# Side-chain requirements of a nanobody against a HAD family hydrolase

The surface covered by the nanobody was a largely helical face of a HAD family hydrolase from Bacilli, where leucines and aromatic rings lay among glutamates, with loops at the margins. All structures and effects on binding described here came from prediction, and are plausible estimates rather than measurements.

Target sequence: MTEIKNIIFDWDNTLFPFKEKYWELAHRQLFSEQLGPFTDQELNRFMEKYHEFDELLWPQVHQRKMTIEELREERLSLTIEYFDLKVDENYLTGFFKKFLNRLFELIEPDEQLIQNLKNLSKTTNLPY

Starting nanobody: QVQLQESGGGLVQAGGSLRLSCAVSGITFSLAKLYWYRQAPGKQRELVAIILASGVAAYADSAKGRFTISRDNTKNTVYLQMDNLKPEDTAVYYCNASGDFSHYWGQGTQVTVSS

A model of the two together, with the target as the first chain:
Amino acid sequence: MTEIKNIIFDWDNTLFPFKEKYWELAHRQLFSEQLGPFTDQELNRFMEKYHEFDELLWPQVHQRKMTIEELREERLSLTIEYFDLKVDENYLTGFFKKFLNRLFELIEPDEQLIQNLKNLSKTTNLPY
Amino acid sequence: QVQLQESGGGLVQAGGSLRLSCAVSGITFSLAKLYWYRQAPGKQRELVAIILASGVAAYADSAKGRFTISRDNTKNTVYLQMDNLKPEDTAVYYCNASGDFSHYWGQGTQVTVSS
Repeated sequence: MTEIKNIIFDWDNTLFPFKEKYWELAHRQLFSEQLGPFTDQELNRFMEKYHEFDELLWPQVHQRKMTIEELREERLSLTIEYFDLKVDENYLTGFFKKFLNRLFELIEPDEQLIQNLKNLSKTTNLPY
Repeated sequence: QVQLQESGGGLVQAGGSLRLSCAVSGITFSLAKLYWYRQAPGKQRELVAIILASGVAAYADSAKGRFTISRDNTKNTVYLQMDNLKPEDTAVYYCNASGDFSHYWGQGTQVTVSS
């Protein structure tokens, strides 16, 4: 499990459908649990703004004007502030660890994904 | 009490330039994140630019290459330099500041770009 956590932490785009599916779901679940309650529509608006700030900030990471760790914290704080939500002082700094743990909880029972990763080690083809 | 006051809007011909200013009081300006938003008639308010407390700036695609956000912490003022203006830039421009997980809005300044 630690090896898979390290791979996902590095955000390798080779697993694009995996990243989009479980990345989105893990964030939605955590935000609903920790910042909610949200209606579906409210959660969708929160996620849309979160993606907007993420996309806005990535060029700064690419240009080495900020670190990826700074981006992770800043996209969340910008979104929380946009919606005037209140969080405790440790929420921002602790979020990524909780996200990784939730992400791995979602991945572990996905036998098709695990099988696809095993097949990739043998054939190099993506099965989706 | 937090106050944000925009100025510098007006009427300009396409290809022209404007500089918007927003004076901010009632917060610790040097720690604030500062934003420019705009809202065209019949459209949703959209982000134009952000400048973080660190001085790192980021821009929406519609603003990249034409607009520059900057801050002067000695004057508690954020600026938006808008160059090569187009009619589609016509909107009310809003200053926004955030800190301690609260947002504060200015009343907006009208920018009108004639063809």

Residues are numbered sequentially along each chain, not by an antibody scheme. Every swap was made in the binder, and each mutant was built on, and compared with, the best design so far.

## 1. Lys33→Gln + Ser98→Asn

Lys33, in CDR1, formed salt bridges with target Glu74 and Glu81, hydrogen-bonded to Ser77 and lay against Leu78. Binder Ser98, in CDR3, also hydrogen-bonded to Glu81. The double swap was strongly disfavored by the calculation and was discarded. No reliable binding geometry emerged. Losing a positive charge between acidic residues was a plausible cause, although the swaps were not separated.

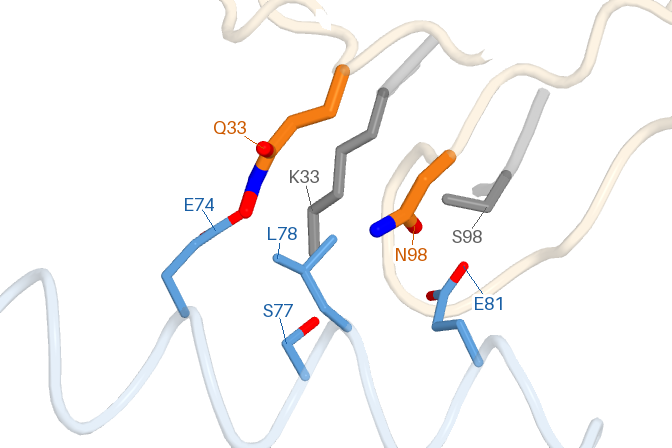
Lys33→Gln + Ser98→Asn near target Glu74, Ser77, Leu78 and Glu81, with old side chains in gray, new ones in orange and target residues in blue. Here and below, any dashes link polar atoms that lie close in one sampled model; the text follows the consensus of the predictions, so the two can differ.

## 2. Leu52→Arg + Ala58→Val

In CDR2, Leu52 rested against target Glu74, and Ala58 against target Leu56. The mutant was about level by the score, so the starting design was retained. The nanobody sat differently, however: Arg52 formed salt bridges with target Glu52 and Glu55, while Val58 only grazed Leu56. The new charge pairs may have compensated for leaving the original arrangement.

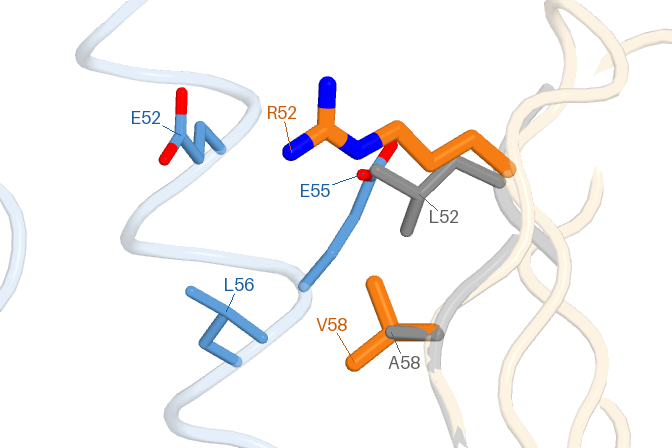
Leu52→Arg + Ala58→Val near target Glu52, Glu55 and Leu56, with the old binder superimposed on the new pose.

## 3. Ser102→Asn

Ser102, in CDR3, hydrogen-bonded to Lys86 in a target loop. With asparagine there, the modelled interaction became weaker, and serine was kept. The binder could not be placed with confidence, leaving only the conjecture that the longer amide fitted this site less well than a compact hydroxyl.

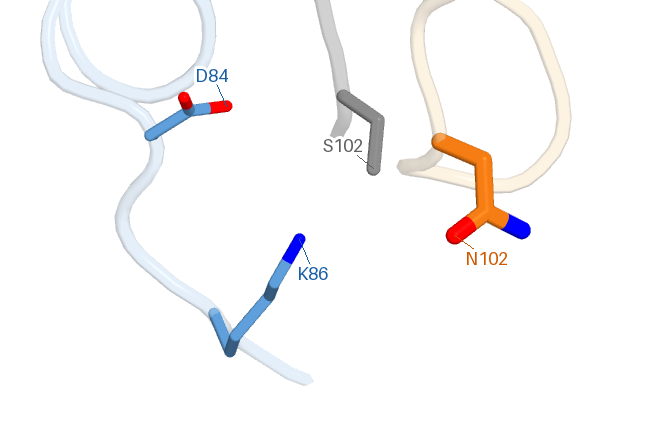
Ser102→Asn beside target Asp84 and Lys86.

## 4. Asp100→Asn + His103→Gln

Within CDR3, Asp100 made marginal contact with target Lys86, while His103 hydrogen-bonded to the backbone of target Glu81 and leaned on Tyr82. The modelled interface improved, and both swaps were carried forward.

Gln103 preserved the histidine's contacts and added a hydrogen bond to the Tyr82 backbone. Asn100 lightly touched Glu81, to which binder Phe101 gained a backbone hydrogen bond. Removing a negative charge near a glutamate may have helped, as may the flexible amide at 103, but neither could be credited alone.

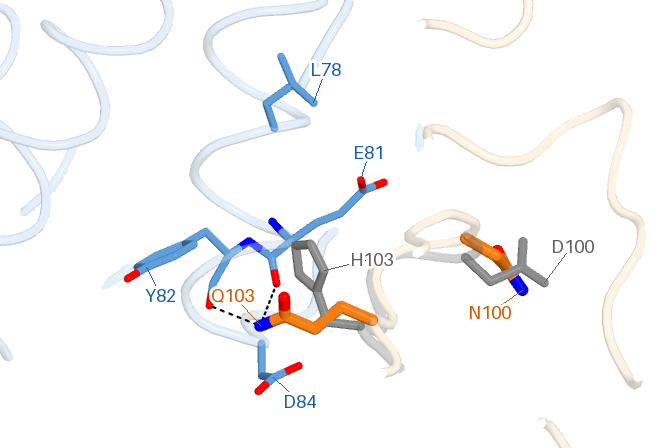
Asp100→Asn + His103→Gln near target Leu78, Glu81, Tyr82 and Asp84.

## 5. Leu52→Val

Binder Leu52, still lying against target Glu74, was shortened to valine. This swap was predicted to diminish binding sharply and was dropped. The complex had no dependable arrangement. Valine branches closer to the backbone and may have lacked the reach to cover the aliphatic part of the glutamate.

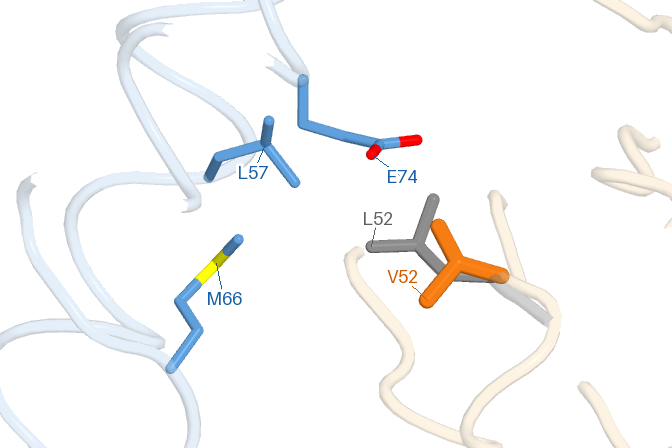
Leu52→Val near target Leu57, Met66 and Glu74, with the mutant superimposed on the earlier pose.

## 6. Lys33→Gln + Gln103→His

Binder Lys33 paired with target Glu81 and contacted Ser77 and Leu78, while binder Gln103 hydrogen-bonded to the backbone of Glu81 and Tyr82. The mutant proved far inferior by the score and was not kept. Its position on the target was uncertain. Histidine at 103 had been compatible with the starting interface, so suspicion again fell on the lost charge, though this pair did not isolate it.

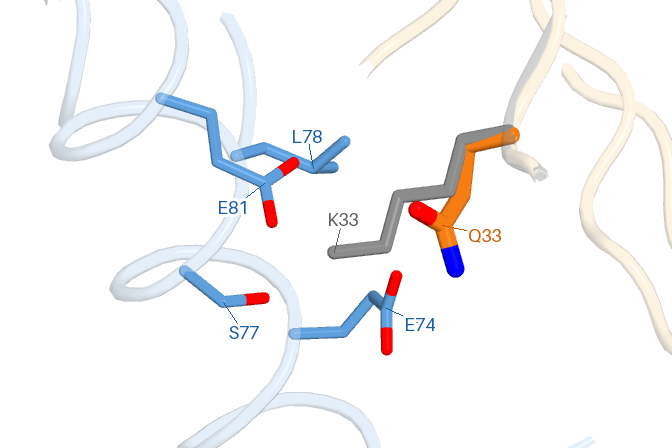
Lys33→Gln near target Glu74, Ser77, Leu78 and Glu81, with the mutant overlaid on the earlier pose.

## 7. Leu52→Arg

Arginine replaced the CDR2 leucine that touched target Glu74, this time with Ala58 unchanged. The modelled interface deteriorated severely, and leucine stayed. No convincing placement was found, despite the nearby acidic partner. The tolerance of arginine in mutant 2 may therefore have depended on its different pose, reached with Val58 and the original CDR3.

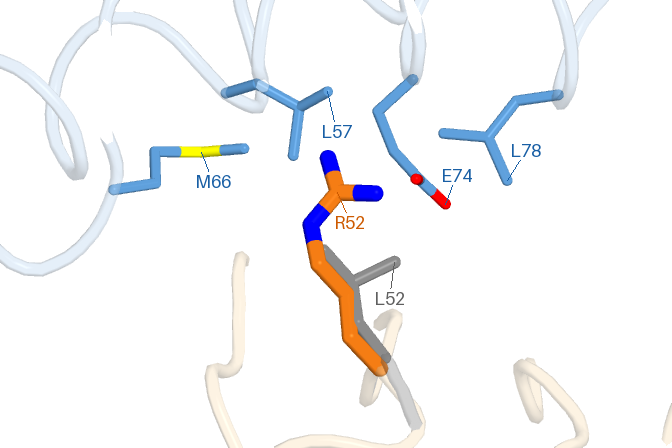
Leu52→Arg near target Leu57, Met66, Glu74 and Leu78, with the mutant overlaid on the earlier pose.

## 8. Ala57→Ser + Gln103→Asn

The backbone of CDR2 Ala57 hydrogen-bonded to target Gln60. Binder Gln103 bonded to the backbone of target Glu81 and Tyr82 and rested against the latter. The calculation favored this pair, which entered the best design so far.

Ser57 kept the backbone bond to Gln60, whereas Asn103 retained only the bond to Glu81. The contacts thus did not explain the gain, although a shorter amide might cost less freedom of motion when held in place.

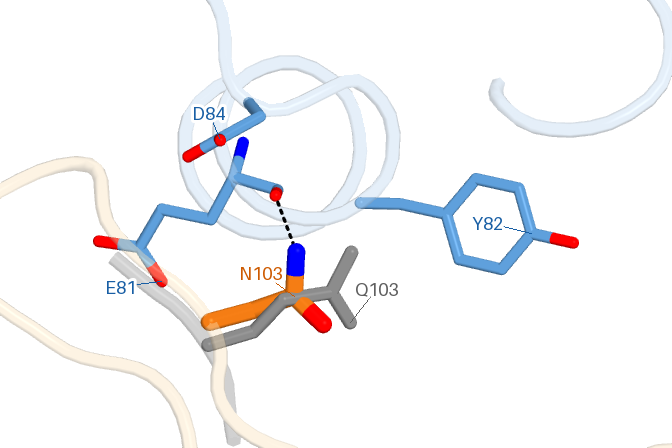
Gln103→Asn beside target Glu81, Tyr82 and Asp84.

## 9. Gly99→Tyr

Gly99, in CDR3, only brushed target Glu81. Introducing tyrosine made the modelled interaction much weaker, and the swap was rejected. The ring found no consistent partner, and binder Phe101 lost a backbone hydrogen bond to target Lys86, although binder Lys33 regained its salt bridge with Glu74. Glycine probably allowed a loop shape that a bulky residue could not maintain.

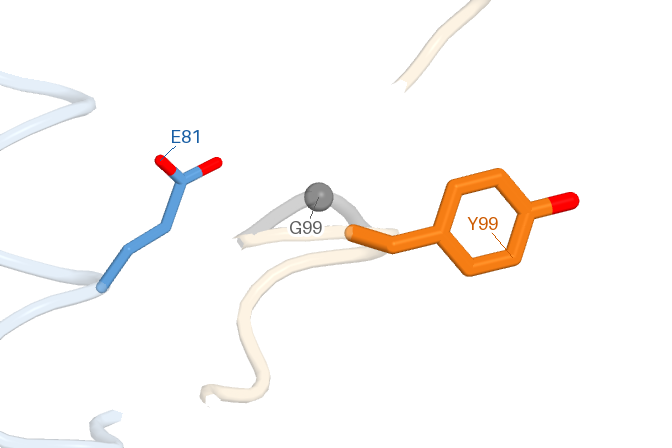
Gly99→Tyr beside target Glu81.

## 10. Lys33→Leu

Binder Lys33, then bridging to target Glu81 and lying along Leu78, was exchanged for a purely hydrophobic side chain. Predicted binding diminished greatly, so lysine was retained. No trustworthy pose remained. This single swap suggested that nonpolar contact could not replace the long, charged side chain, in agreement with both glutamine-containing mutants.

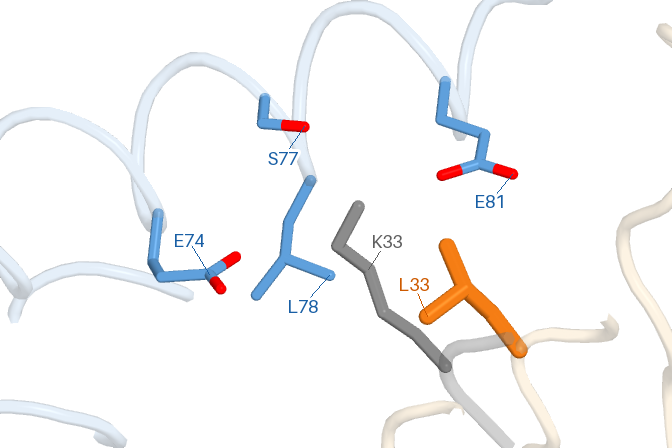
Lys33→Leu among target Glu74, Ser77, Leu78 and Glu81.

## 11. Leu52→Tyr + Ser102→Asn

Binder Leu52 contacted target Glu74 and Leu78, and binder Ser102 hydrogen-bonded to Lys86. The calculation heavily disfavored the combination, and it was set aside. The nanobody adopted another pose, in which Tyr52 had no persistent contact and Asn102 lay against target Pro37, hydrogen-bonding to its backbone and to Glu42. Both positions had already proved sensitive, so either swap could have unsettled the interface.

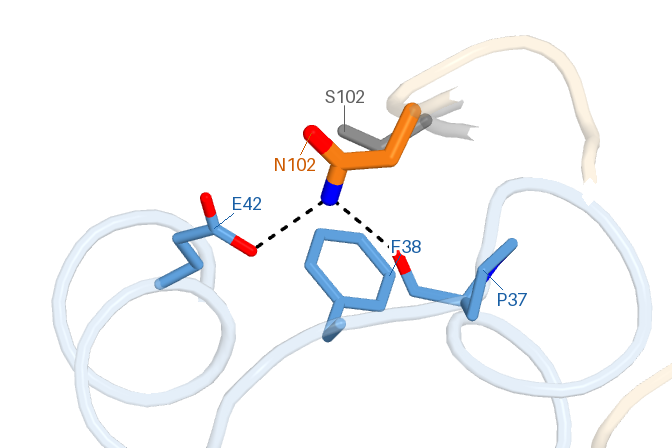
Ser102→Asn near target Pro37, Phe38 and Glu42, with the old binder superimposed on the new pose.

## 12. Tyr35→Leu

Tyr35, in CDR1, sat against the hydrophobic target residues Phe53 and Leu78. The leucine mutant was superior by the score and became the best design so far.

Leu35 touched only Phe53, but contacts changed elsewhere in the binder. Lys33 recovered its salt bridge with target Glu74, Phe101 reached target Glu89, and Asn103 settled against target Glu81, while Ser98 lost its hydrogen bond to that residue. A smaller nonpolar side chain may have let the neighboring loops seat better. The Glu74 bridge was no guarantee of a gain, having also appeared in mutant 9.

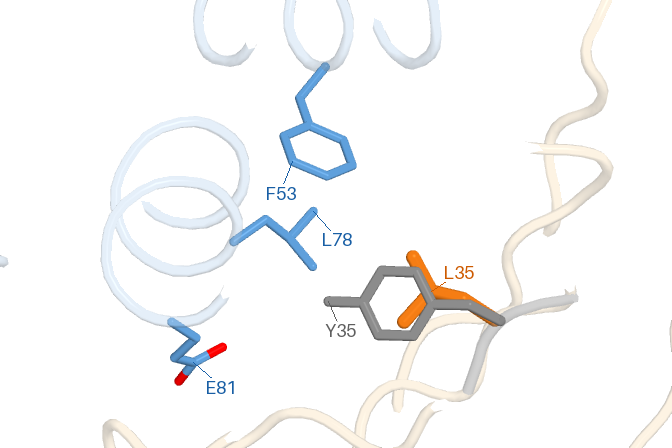
Tyr35→Leu near target Phe53, Leu78 and Glu81.

## 13. Ala53→Ser + Ser57→Ala

In CDR2, Ala53 had no regular target contact, and Ser57 now only skimmed target Gln60. The modelled interaction was essentially unchanged, and neither swap was adopted. Ser53 likewise found no partner, and Ala57 remained at the fringe of Gln60. Both positions seemed too peripheral for a hydroxyl to matter.

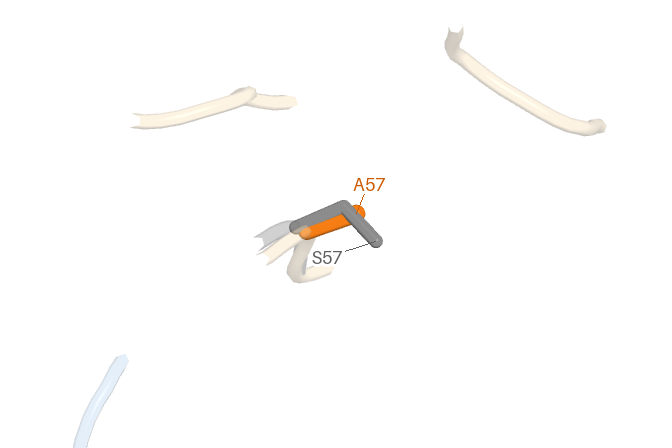
Ser57→Ala, with no target residue close enough to be drawn.

## 14. Ser57→Ala

Binder Ser57, in glancing contact with target Gln60, was returned to alanine on its own. The calculation showed no clear preference, and serine remained. Alanine made the same faint contact. This pointed to Gln103→Asn as the likelier source of the gain in mutant 8, with the caveat that position 35 had since changed.

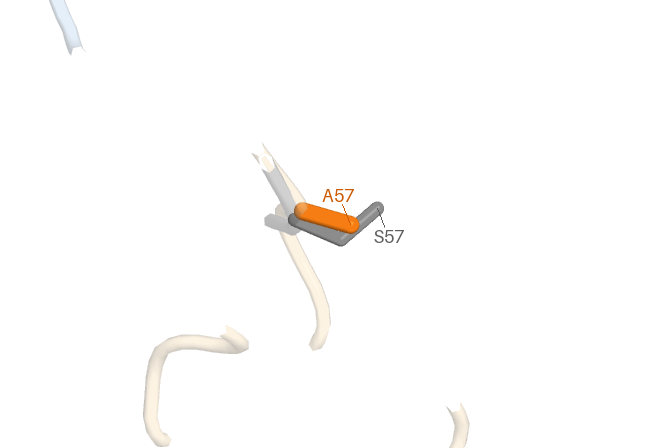
The single swap Ser57→Ala, with no target residue near enough to appear.

## 15. Ser57→Lys + Phe101→Leu

Binder Ser57 scarcely met target Gln60. Phe101, in CDR3, lay across target Val87, Asp88, Glu89 and Leu92 and hydrogen-bonded through its backbone to Glu81. Predicted binding stayed about the same, and the pair was not taken up.

Lys57 made a backbone hydrogen bond to Gln60, Leu101 preserved all the phenylalanine's contacts except Glu89, and binder Lys33 gained packing against Glu74. An aliphatic residue apparently sufficed at 101, although compensation between the swaps could not be excluded.

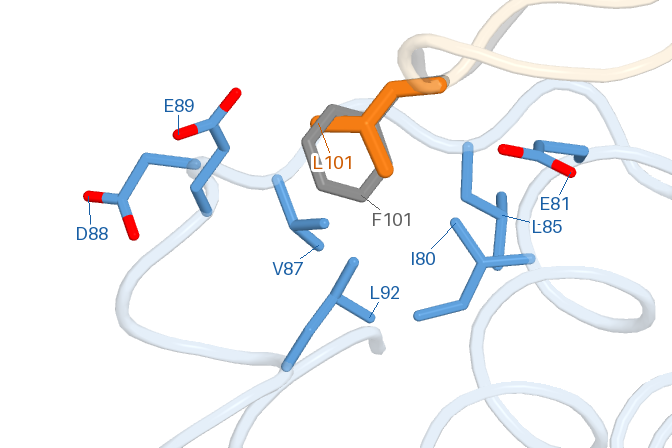
Phe101→Leu among target Ile80, Glu81, Leu85, Val87, Asp88, Glu89 and Leu92.

## The resulting design and the target's preferences

The best design overall was mutant 12, carrying Tyr35→Leu + Ala57→Ser + Asp100→Asn + His103→Asn. It was far superior to the starting nanobody by the score, and its interface was predicted with confidence.

Final sequence: QVQLQESGGGLVQAGGSLRLSCAVSGITFSLAKLLWYRQAPGKQRELVAIILASGVSAYADSAKGRFTISRDNTKNTVYLQMDNLKPEDTAVYYCNASGNFSNYWGQGTQVTVSS

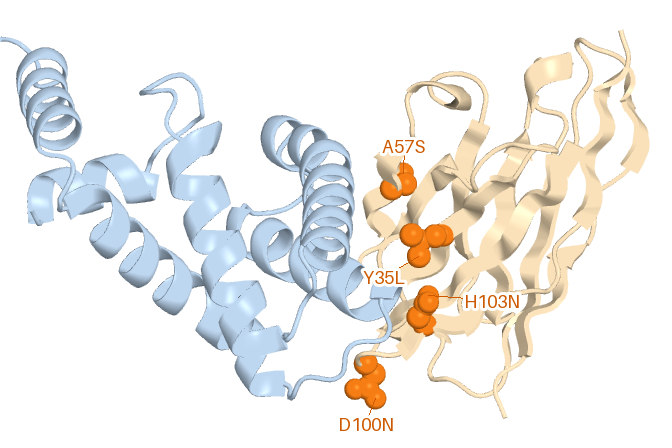
The whole final complex, with the target in pale blue, the binder in pale orange and side chains that differ from the start as orange spheres.

The predictions favored a binder organized around target Glu81. Binder Lys33 bridged this residue and Glu74, while the backbone of binder residues 99 to 101 hydrogen-bonded to it. Lysine at 33 and glycine at 99 suited this arrangement, as did neutral asparagines at 100 and 103, although those were introduced only in paired swaps.

Around this polar center, the calculation preferred moderately sized hydrophobic side chains: leucine at 35 against target Phe53, and leucine at 52 against target Met66 and Glu74. Phenylalanine, or possibly leucine, served at 101 beside target Val87 and Leu92. Further packing came from positions never varied, including binder Leu47 and Ile50 on target Leu56, and binder Tyr37 and Trp105 on target Tyr82. Binder positions 53 and 57 tolerated the swaps tried.

The predictions argued against removing the binder's charge at 33, adding bulk at 99, placing asparagine at 102, or exchanging Leu52 for a shorter, charged or probably aromatic residue if this pose was to be kept.